# A nanobody against a pathogenicity locus protein

A tryptophan on one of the target's helices is the landmark of this site, with a tyrosine, several aliphatic side chains and a border of charged residues around it. The target is a bacterial pathogenicity locus protein, possibly one domain of it, and the binder is a nanobody. Every structure and binding effect described here was predicted by computation, not measured.

Target: MKTNYSKPQVIKNLKVIPGVGDKTAGDLWTLGIRQVSDLQGKDPELLYHRLCHEAGYQIDRCMLYVLRCAVYYASNPVHDPNLLKWWNWKDHSDQAKPK

Starting nanobody: EVQLQASGGGLVQAGGSLRLSCAASGRSFSAYSVAWFRQAPGKEREFVTAITAFGGRTSYTDSVKGRFTISRDNAKNTVYLEMNSLKPEDTAVYYCATALATYLSSLRRESSLKYWGQGTQVTVSS

Predicted complex (target, then binder):
Amino acid sequence: MKTNYSKPQVIKNLKVIPGVGDKTAGDLWTLGIRQVSDLQGKDPELLYHRLCHEAGYQIDRCMLYVLRCAVYYASNPVHDPNLLKWWNWKDHSDQAKPK
Amino acid sequence: EVQLQASGGGLVQAGGSLRLSCAASGRSFSAYSVAWFRQAPGKEREFVTAITAFGGRTSYTDSVKGRFTISRDNAKNTVYLEMNSLKPEDTAVYYCATALATYLSSLRRESSLKYWGQGTQVTVSS
């Protein structure tokens, strides 16, 4: 039986994802994410772009790294512990300075 | 750490087809975006195509659009490059390379790719 959780409960449940606190879980709620499995198959670049669009400014790039980690977490039953550290998802080389 | 092996090259007549494979060793291949580059004799290595780790987004250099198709099979830790309607201009050593998930646009630049496979030769004769 499918359970419809309240927003506070959804936020609590999403915080199991490494790097996801109250603010990020709230952002995921805004994106329509209601459970960890809803992140399976999502594109963290598109999620980040949507958040920036909704906010009206470019959110700190660390949010993108957290989203990459979150999608990895949700999409894989077994995890490499190093890939559960959201800061390891930063861009390689000079991508950190996009136009 | 990821080790890559590109294979499937060979000699083919113009108009023919080949499928290249980029097989990876190591855990978590599904977290890596993959790009193909090629280097013709006497030329700089150039971007051909890429596929992202998440969302399966793809990019192609203009000269191969409609003829080449990139795909991935995470269960086999392999990315494929299907090359159809091959032209003599496609003759090159083809390399696959990876980076942990990143922007699709950054995969066009060699400096963004961390792990590189050995190349496989593709020769297209008239």

Numbering runs sequentially along each chain, without an antibody scheme. Every change was made in the nanobody, on the best design so far, called the template. At the start, the binder's A31, F54, L100 and A101 surrounded that tryptophan, the target's W89.

## The three loops around W89

The first design was S30A+A31L+S106E. In CDR1, S30 had hydrogen-bonded to the target's N76 and A31 had rested on its Y72 and W89, while S106 in CDR3 had no stable partner. It ranked worse, and its position on the target became uncertain. A lost hydrogen bond or crowding by leucine could be responsible, but the effects were not separated.

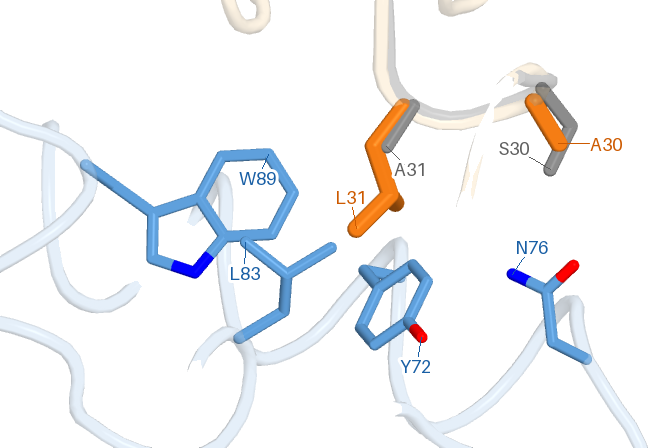
A31L and S30A laid onto the template's pose near target Y72, N76, L83 and W89, with old side chains gray, new ones orange and target residues blue. These views use one predicted model apiece and draw its polar contacts as dashes; the text goes by what most predictions agree on, which may be fewer bonds.

G55R replaced a CDR2 glycine that grazed the target's G41 and K42. This change was expected to hurt, and no reliable complex emerged. A long, positive side chain may fit poorly beside a target loop that already carries a lysine.

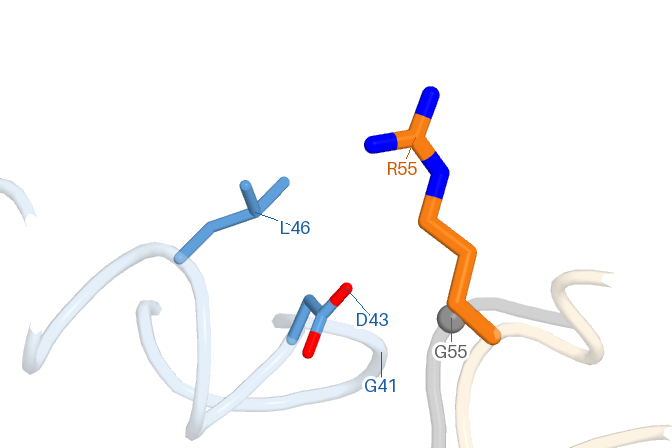
G55R with target G41, D43 and L46.

R27M+S30Y+A101W+Y103K involved both CDR1 and CDR3. R27 had brushed the target's D80, and S30 had bonded to its N76. A101 had lain on target W89 with a backbone hydrogen bond to R68, and Y103 had covered target E45, R61 and L64, also bonding to R61. The design ranked far worse and could not be placed with confidence. Two bulky rings replacing small residues, or a lysine near the target's arginines, were plausible causes.

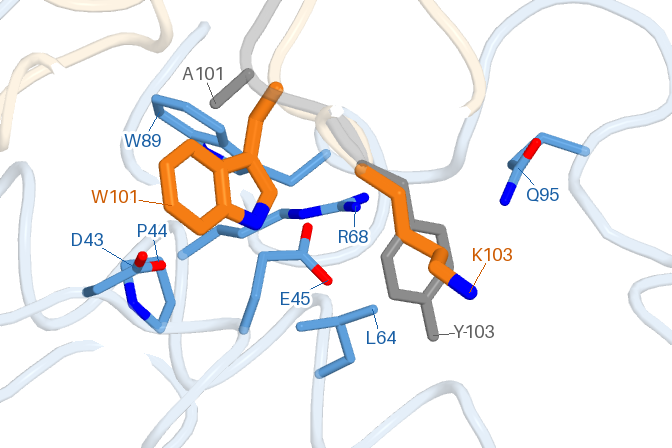
Y103K and A101W laid onto the template's pose, with target E45, L64, R68 and W89.

S28G+A101G+S106G+S112G removed several small side chains. S28 had hydrogen-bonded to the target's Y72, A101 had met its R68 and W89, S106 had no steady contact, and S112 had skimmed its H92 and S93. A weaker binder was expected. The glycines only grazed the target, and the binder's Y103 lost its hold on target R61 and L64. New contacts from R27 to target V78 and from T102 to target E45 apparently did not compensate, and the loops may also have become too flexible.

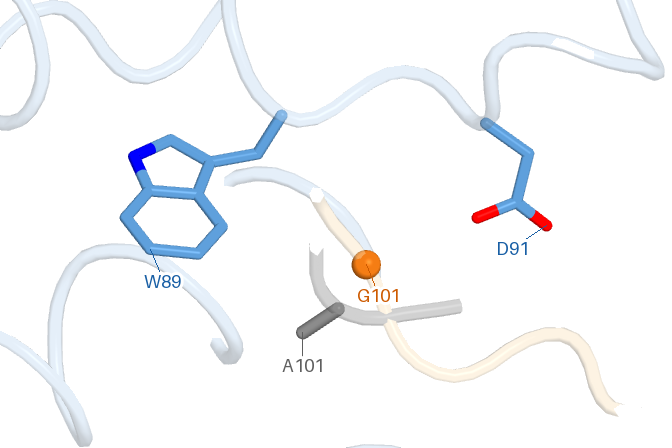
A101G with target W89 and D91.

R27Y+S30Q+S111H altered the light touch of R27 on target D80, the bond from S30 to target N76, and the glancing contact of S111 with target H92 and S93. It ranked worse. Q30 kept the bond, H111 stayed peripheral and Y27 found no lasting partner, so the contacts offered little explanation.

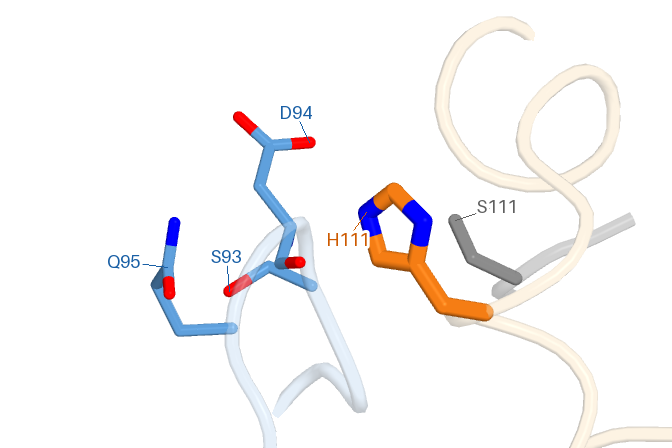
S111H with target S93, D94 and Q95.

S30K+R57E+A101P+Y103D replaced S30, the partner of target N76, and R57, which formed a salt bridge with target D43. It also replaced A101, against target R68 and W89, and Y103, against target E45, R61 and L64. The design was expected to be a far weaker binder, with no dependable placement. E57 would face an acid, and proline would constrain CDR3, though neither was tested alone.

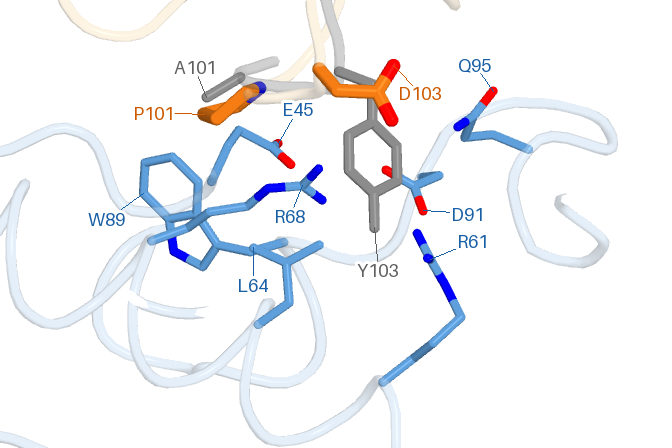
Y103D and A101P laid onto the template's pose, with target E45, R61, R68 and W89.

In S30R+F54V+S112L+L113Y, the most buried-looking original residue was F54 of CDR2, nestled among the target's P44, V71, Y72 and W89. S30 had bonded to target N76, while S112 and L113 lay lightly against target H92. This design ranked far worse, leaving the binding mode unresolved. Valine probably underfilled the hydrophobic pocket, although the other changes may have contributed.

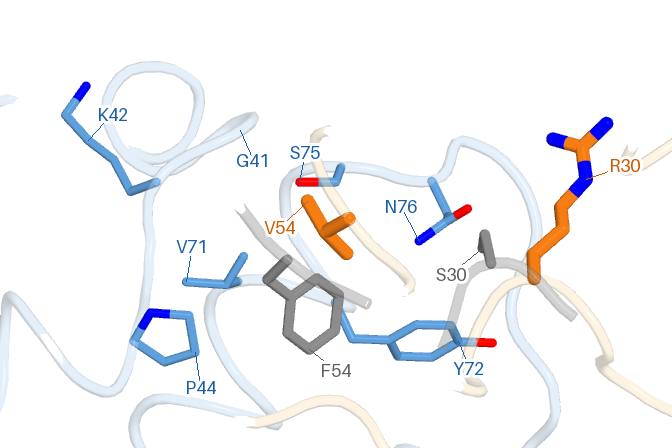
F54V and S30R with target P44, V71, Y72 and N76.

## CDR3 and the surface from L83 to S93

S111D put an acid where serine had just reached the target's H92 and S93. The ranking was about the same, and the template was kept. D111 merely brushed target H92, suggesting that it lay too far out for its charge to matter.

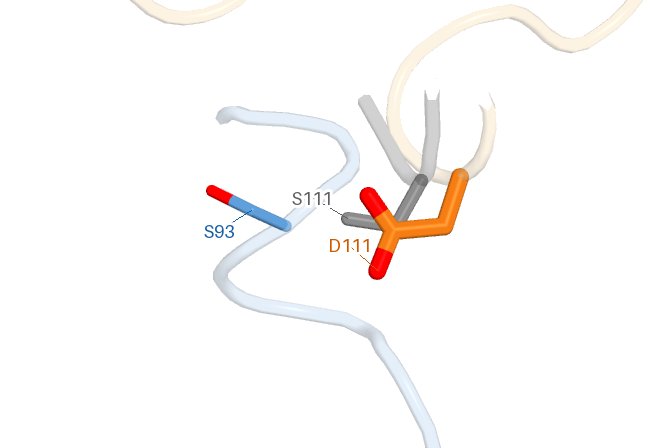
S111D with target S93.

L100Y exchanged a leucine seated on the target's L83 and W89. It was expected to hurt greatly, and the model no longer settled on a complex. Since this was the only change, the patch seemed to prefer a compact aliphatic side chain to a longer ring with a polar tip.

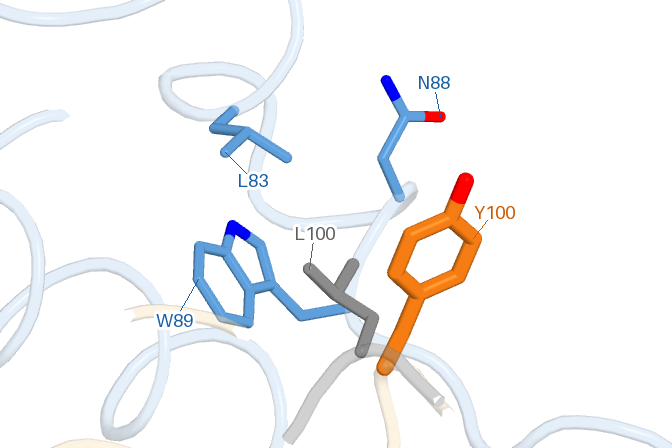
L100Y laid onto the template's pose, with target L83, N88 and W89.

S106V replaced a serine with no persistent target contact. The design ranked worse. Valine found no partner either, so contacts did not account for the result; a branched side chain might have disturbed the shape of CDR3.

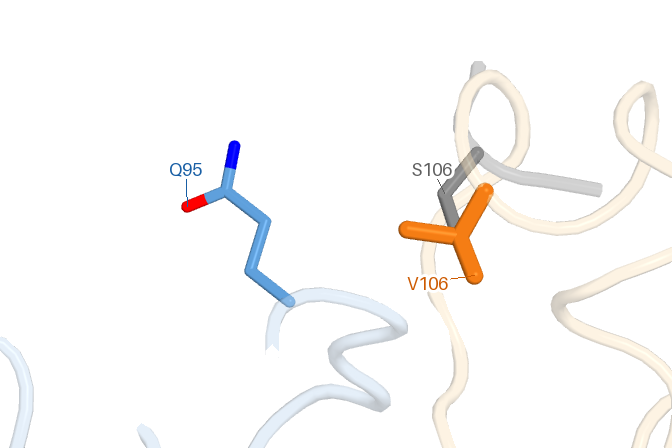
S106V with target Q95.

S28V+S112L+K114L made three polar positions hydrophobic. S28 had bonded to the target's Y72, S112 had grazed its H92 and S93, and K114 had leaned on its H92. A much weaker binder was expected, and no trustworthy pose was found. Valine could not make the serine's hydrogen bond, and the leucines may have suited the polar rim poorly.

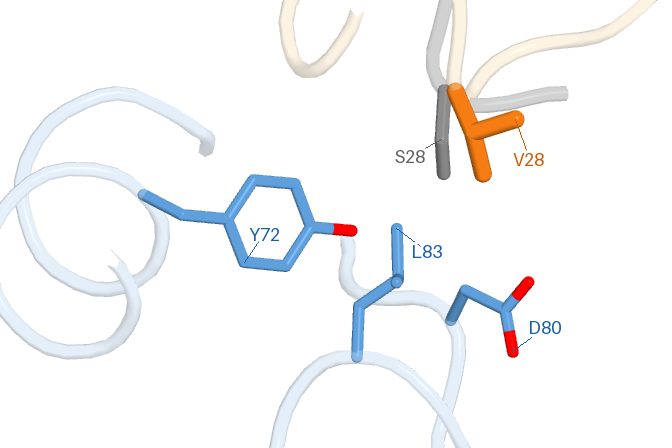
S28V with target Y72, D80 and L83.

## The charged border at D43, E45 and R61

S30N+G55S+Y103T+L113M spanned all three loops. S30 had bonded to target N76, G55 had skimmed target G41 and K42, Y103 had lain across target E45, R61 and L64 with a bond to R61, and L113 had brushed target H92. The design ranked better and became the template. N30 preserved the bond, S55 settled against target D43, and M113 remained marginal. T103 only lightly touched target E45, R61 and R68. The new contact at 55, or a smaller polar residue among those charges, may have helped, but no single change could be credited.

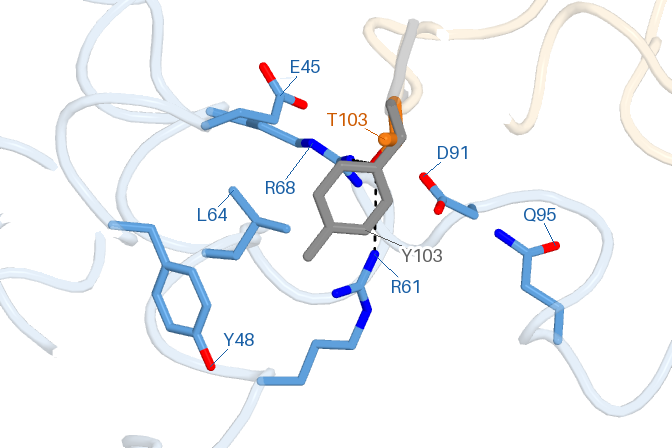
Y103T with target E45, R61, L64 and R68.

R109T shortened a CDR3 arginine that had just reached the target's S93. It was expected neither to help nor to hurt appreciably and was not carried forward. T109 had no stable contact, while T103 gained a hydrogen bond to target E45. The arginine seemed to contribute little.

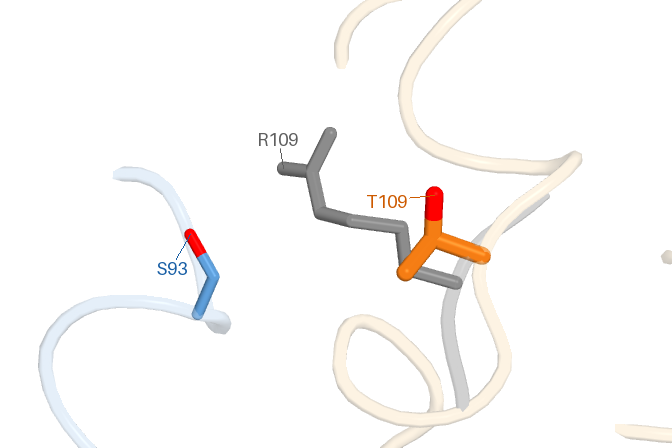
R109T with target S93.

A31G+S55G+T103I removed the methyl group resting on target Y72 and W89, removed the serine against target D43, and replaced the threonine near target E45, R61 and R68. It ranked far worse, with no convincing arrangement on the target. The glycines would give up packing, and isoleucine would offer the charged residues no side-chain hydrogen bond. Any of these could have mattered.

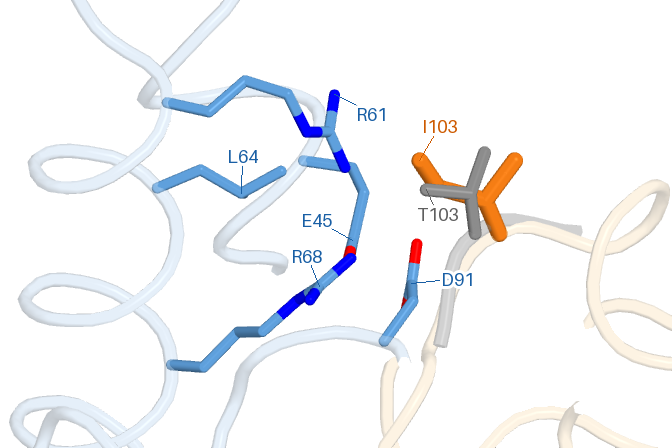
T103I with target E45, R61, L64 and R68.

## The flanks at H92 and Y72

M113Q changed a methionine in faint contact with the target's H92. The design ranked about level with the template, which stayed in place. Glutamine touched the same histidine just as lightly, consistent with a tolerant edge position.

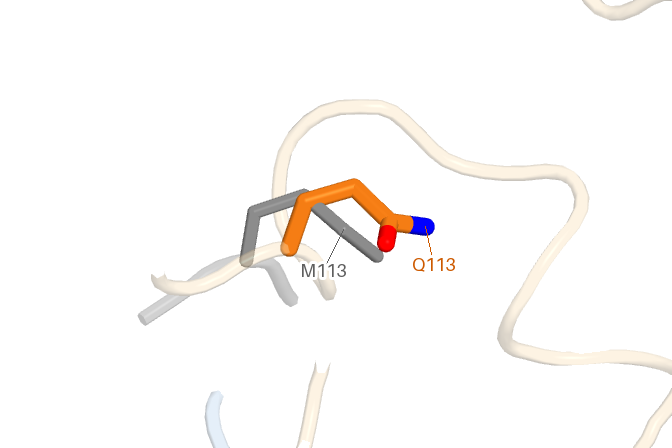
M113Q, with no target residue close enough to be drawn.

S28R+L104F+S112N replaced S28, hydrogen-bonded to target Y72, along with L104, which had no steady contact, and S112, which grazed target H92. It was expected to be a stronger binder and became the template. Neither R28 nor F104 held a target contact, but N112 bonded to the backbone of target H92. T102 packed against and bonded to target E45, and the backbone of T103 bonded to it too, while A101 let go of target R68 and W89. A repositioned CDR3 probably outweighed the lost bond at 28.

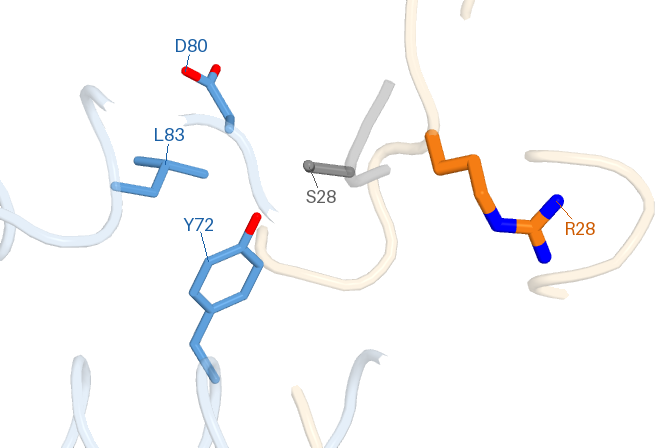
S28R with target Y72, D80 and L83.

F54Y+A101Q+Y115F altered F54, in the pocket of target P44, V71, Y72 and W89. It also altered A101, now only brushing target R68 and D91, and Y115, which skimmed target Q95. Together these changes were expected to hurt badly, and the nanobody's placement became unreliable. Crowding at either 54 or 101 was a possible cause.

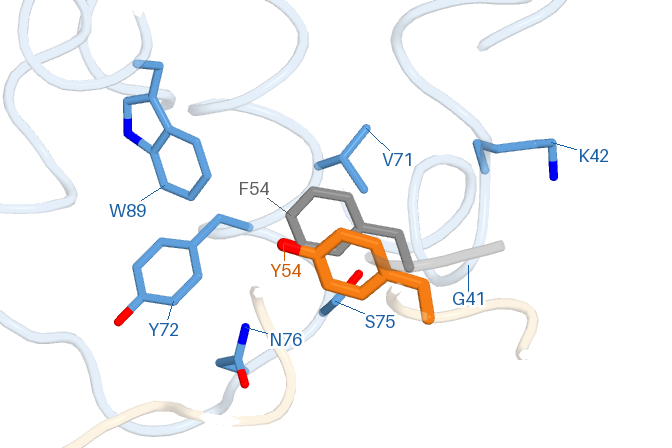
F54Y with target V71, Y72, S75 and W89.

F54Y was then made alone, adding just a hydroxyl to the ring in that pocket. It too ranked far worse and gave no credible pose, so this change was enough by itself to cause a large drop. The pocket probably lacked either room or a polar partner for the hydroxyl.

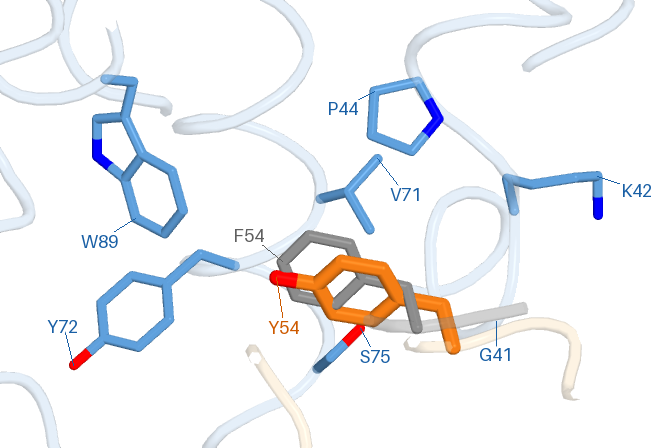
F54Y alone, with target P44, V71, Y72 and W89.

R28S returned the original serine to a position where arginine had no lasting contact. The design ranked better and became the template. S28 regained its hydrogen bond to target Y72, although N112 lost its bond to the backbone of target H92. The short hydroxyl side chain seemed to suit this spot, implying that the earlier gain had come from L104F, S112N or both, despite S28R.

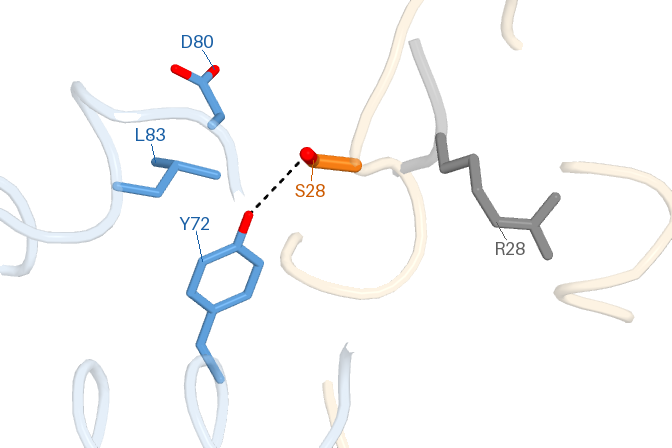
R28S with target Y72, D80 and L83.

## The whole interface

The best design carried S30N+G55S+Y103T+L104F+S112N+L113M and ranked far better than the start, with a confidently predicted interface.

Final nanobody: EVQLQASGGGLVQAGGSLRLSCAASGRSFNAYSVAWFRQAPGKEREFVTAITAFSGRTSYTDSVKGRFTISRDNAKNTVYLEMNSLKPEDTAVYYCATALATTFSSLRRESNMKYWGQGTQVTVSS

In this model, the binder's T102 and T103 both hydrogen-bonded to target E45 and R68, and T103 also bonded to target R61. A101, S106 and N112 packed against target D91, with hydrogen bonds from S106 to that aspartate and from N112 to target H92. Farther out, E110, K114 and the framework residue W116 met the target's stretch from Q95 to P98.

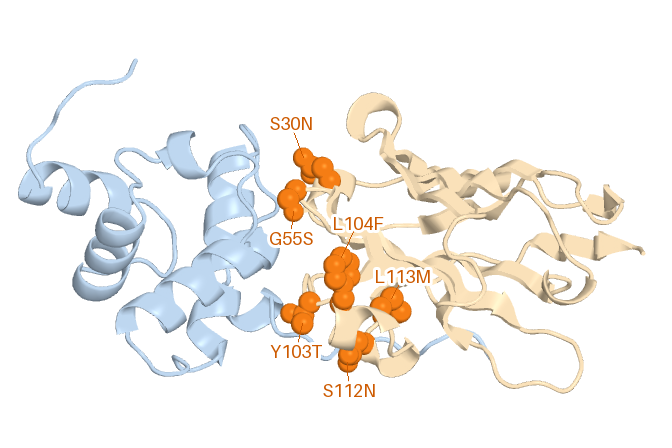
The final complex, with the target pale blue, the binder pale orange and side chains that differ from the start as orange spheres.

For this target, the predictions favor a closely fitted hydrophobic core around its W89: phenylalanine at binder position 54, leucine at 100 and, less certainly, alanine at 31. Around that core they favor short polar side chains, with S28 for target Y72, N30 for target N76, S55 for target D43, threonines at 102 and 103 for target E45 and R68, and N112 for target H92. The salt bridge from R57 to target D43 also persisted. Of these polar choices, only S28 was supported by a single change.

Binder positions 109, 111 and 113 tolerated the single changes tried. The predictions argue most directly against tyrosine at 54 or 100, arginine at 28 or 55, and valine at 106. Designs with bulky residues at 31 or 101, or with several new glycines, also ranked worse, though always with several changes made at once.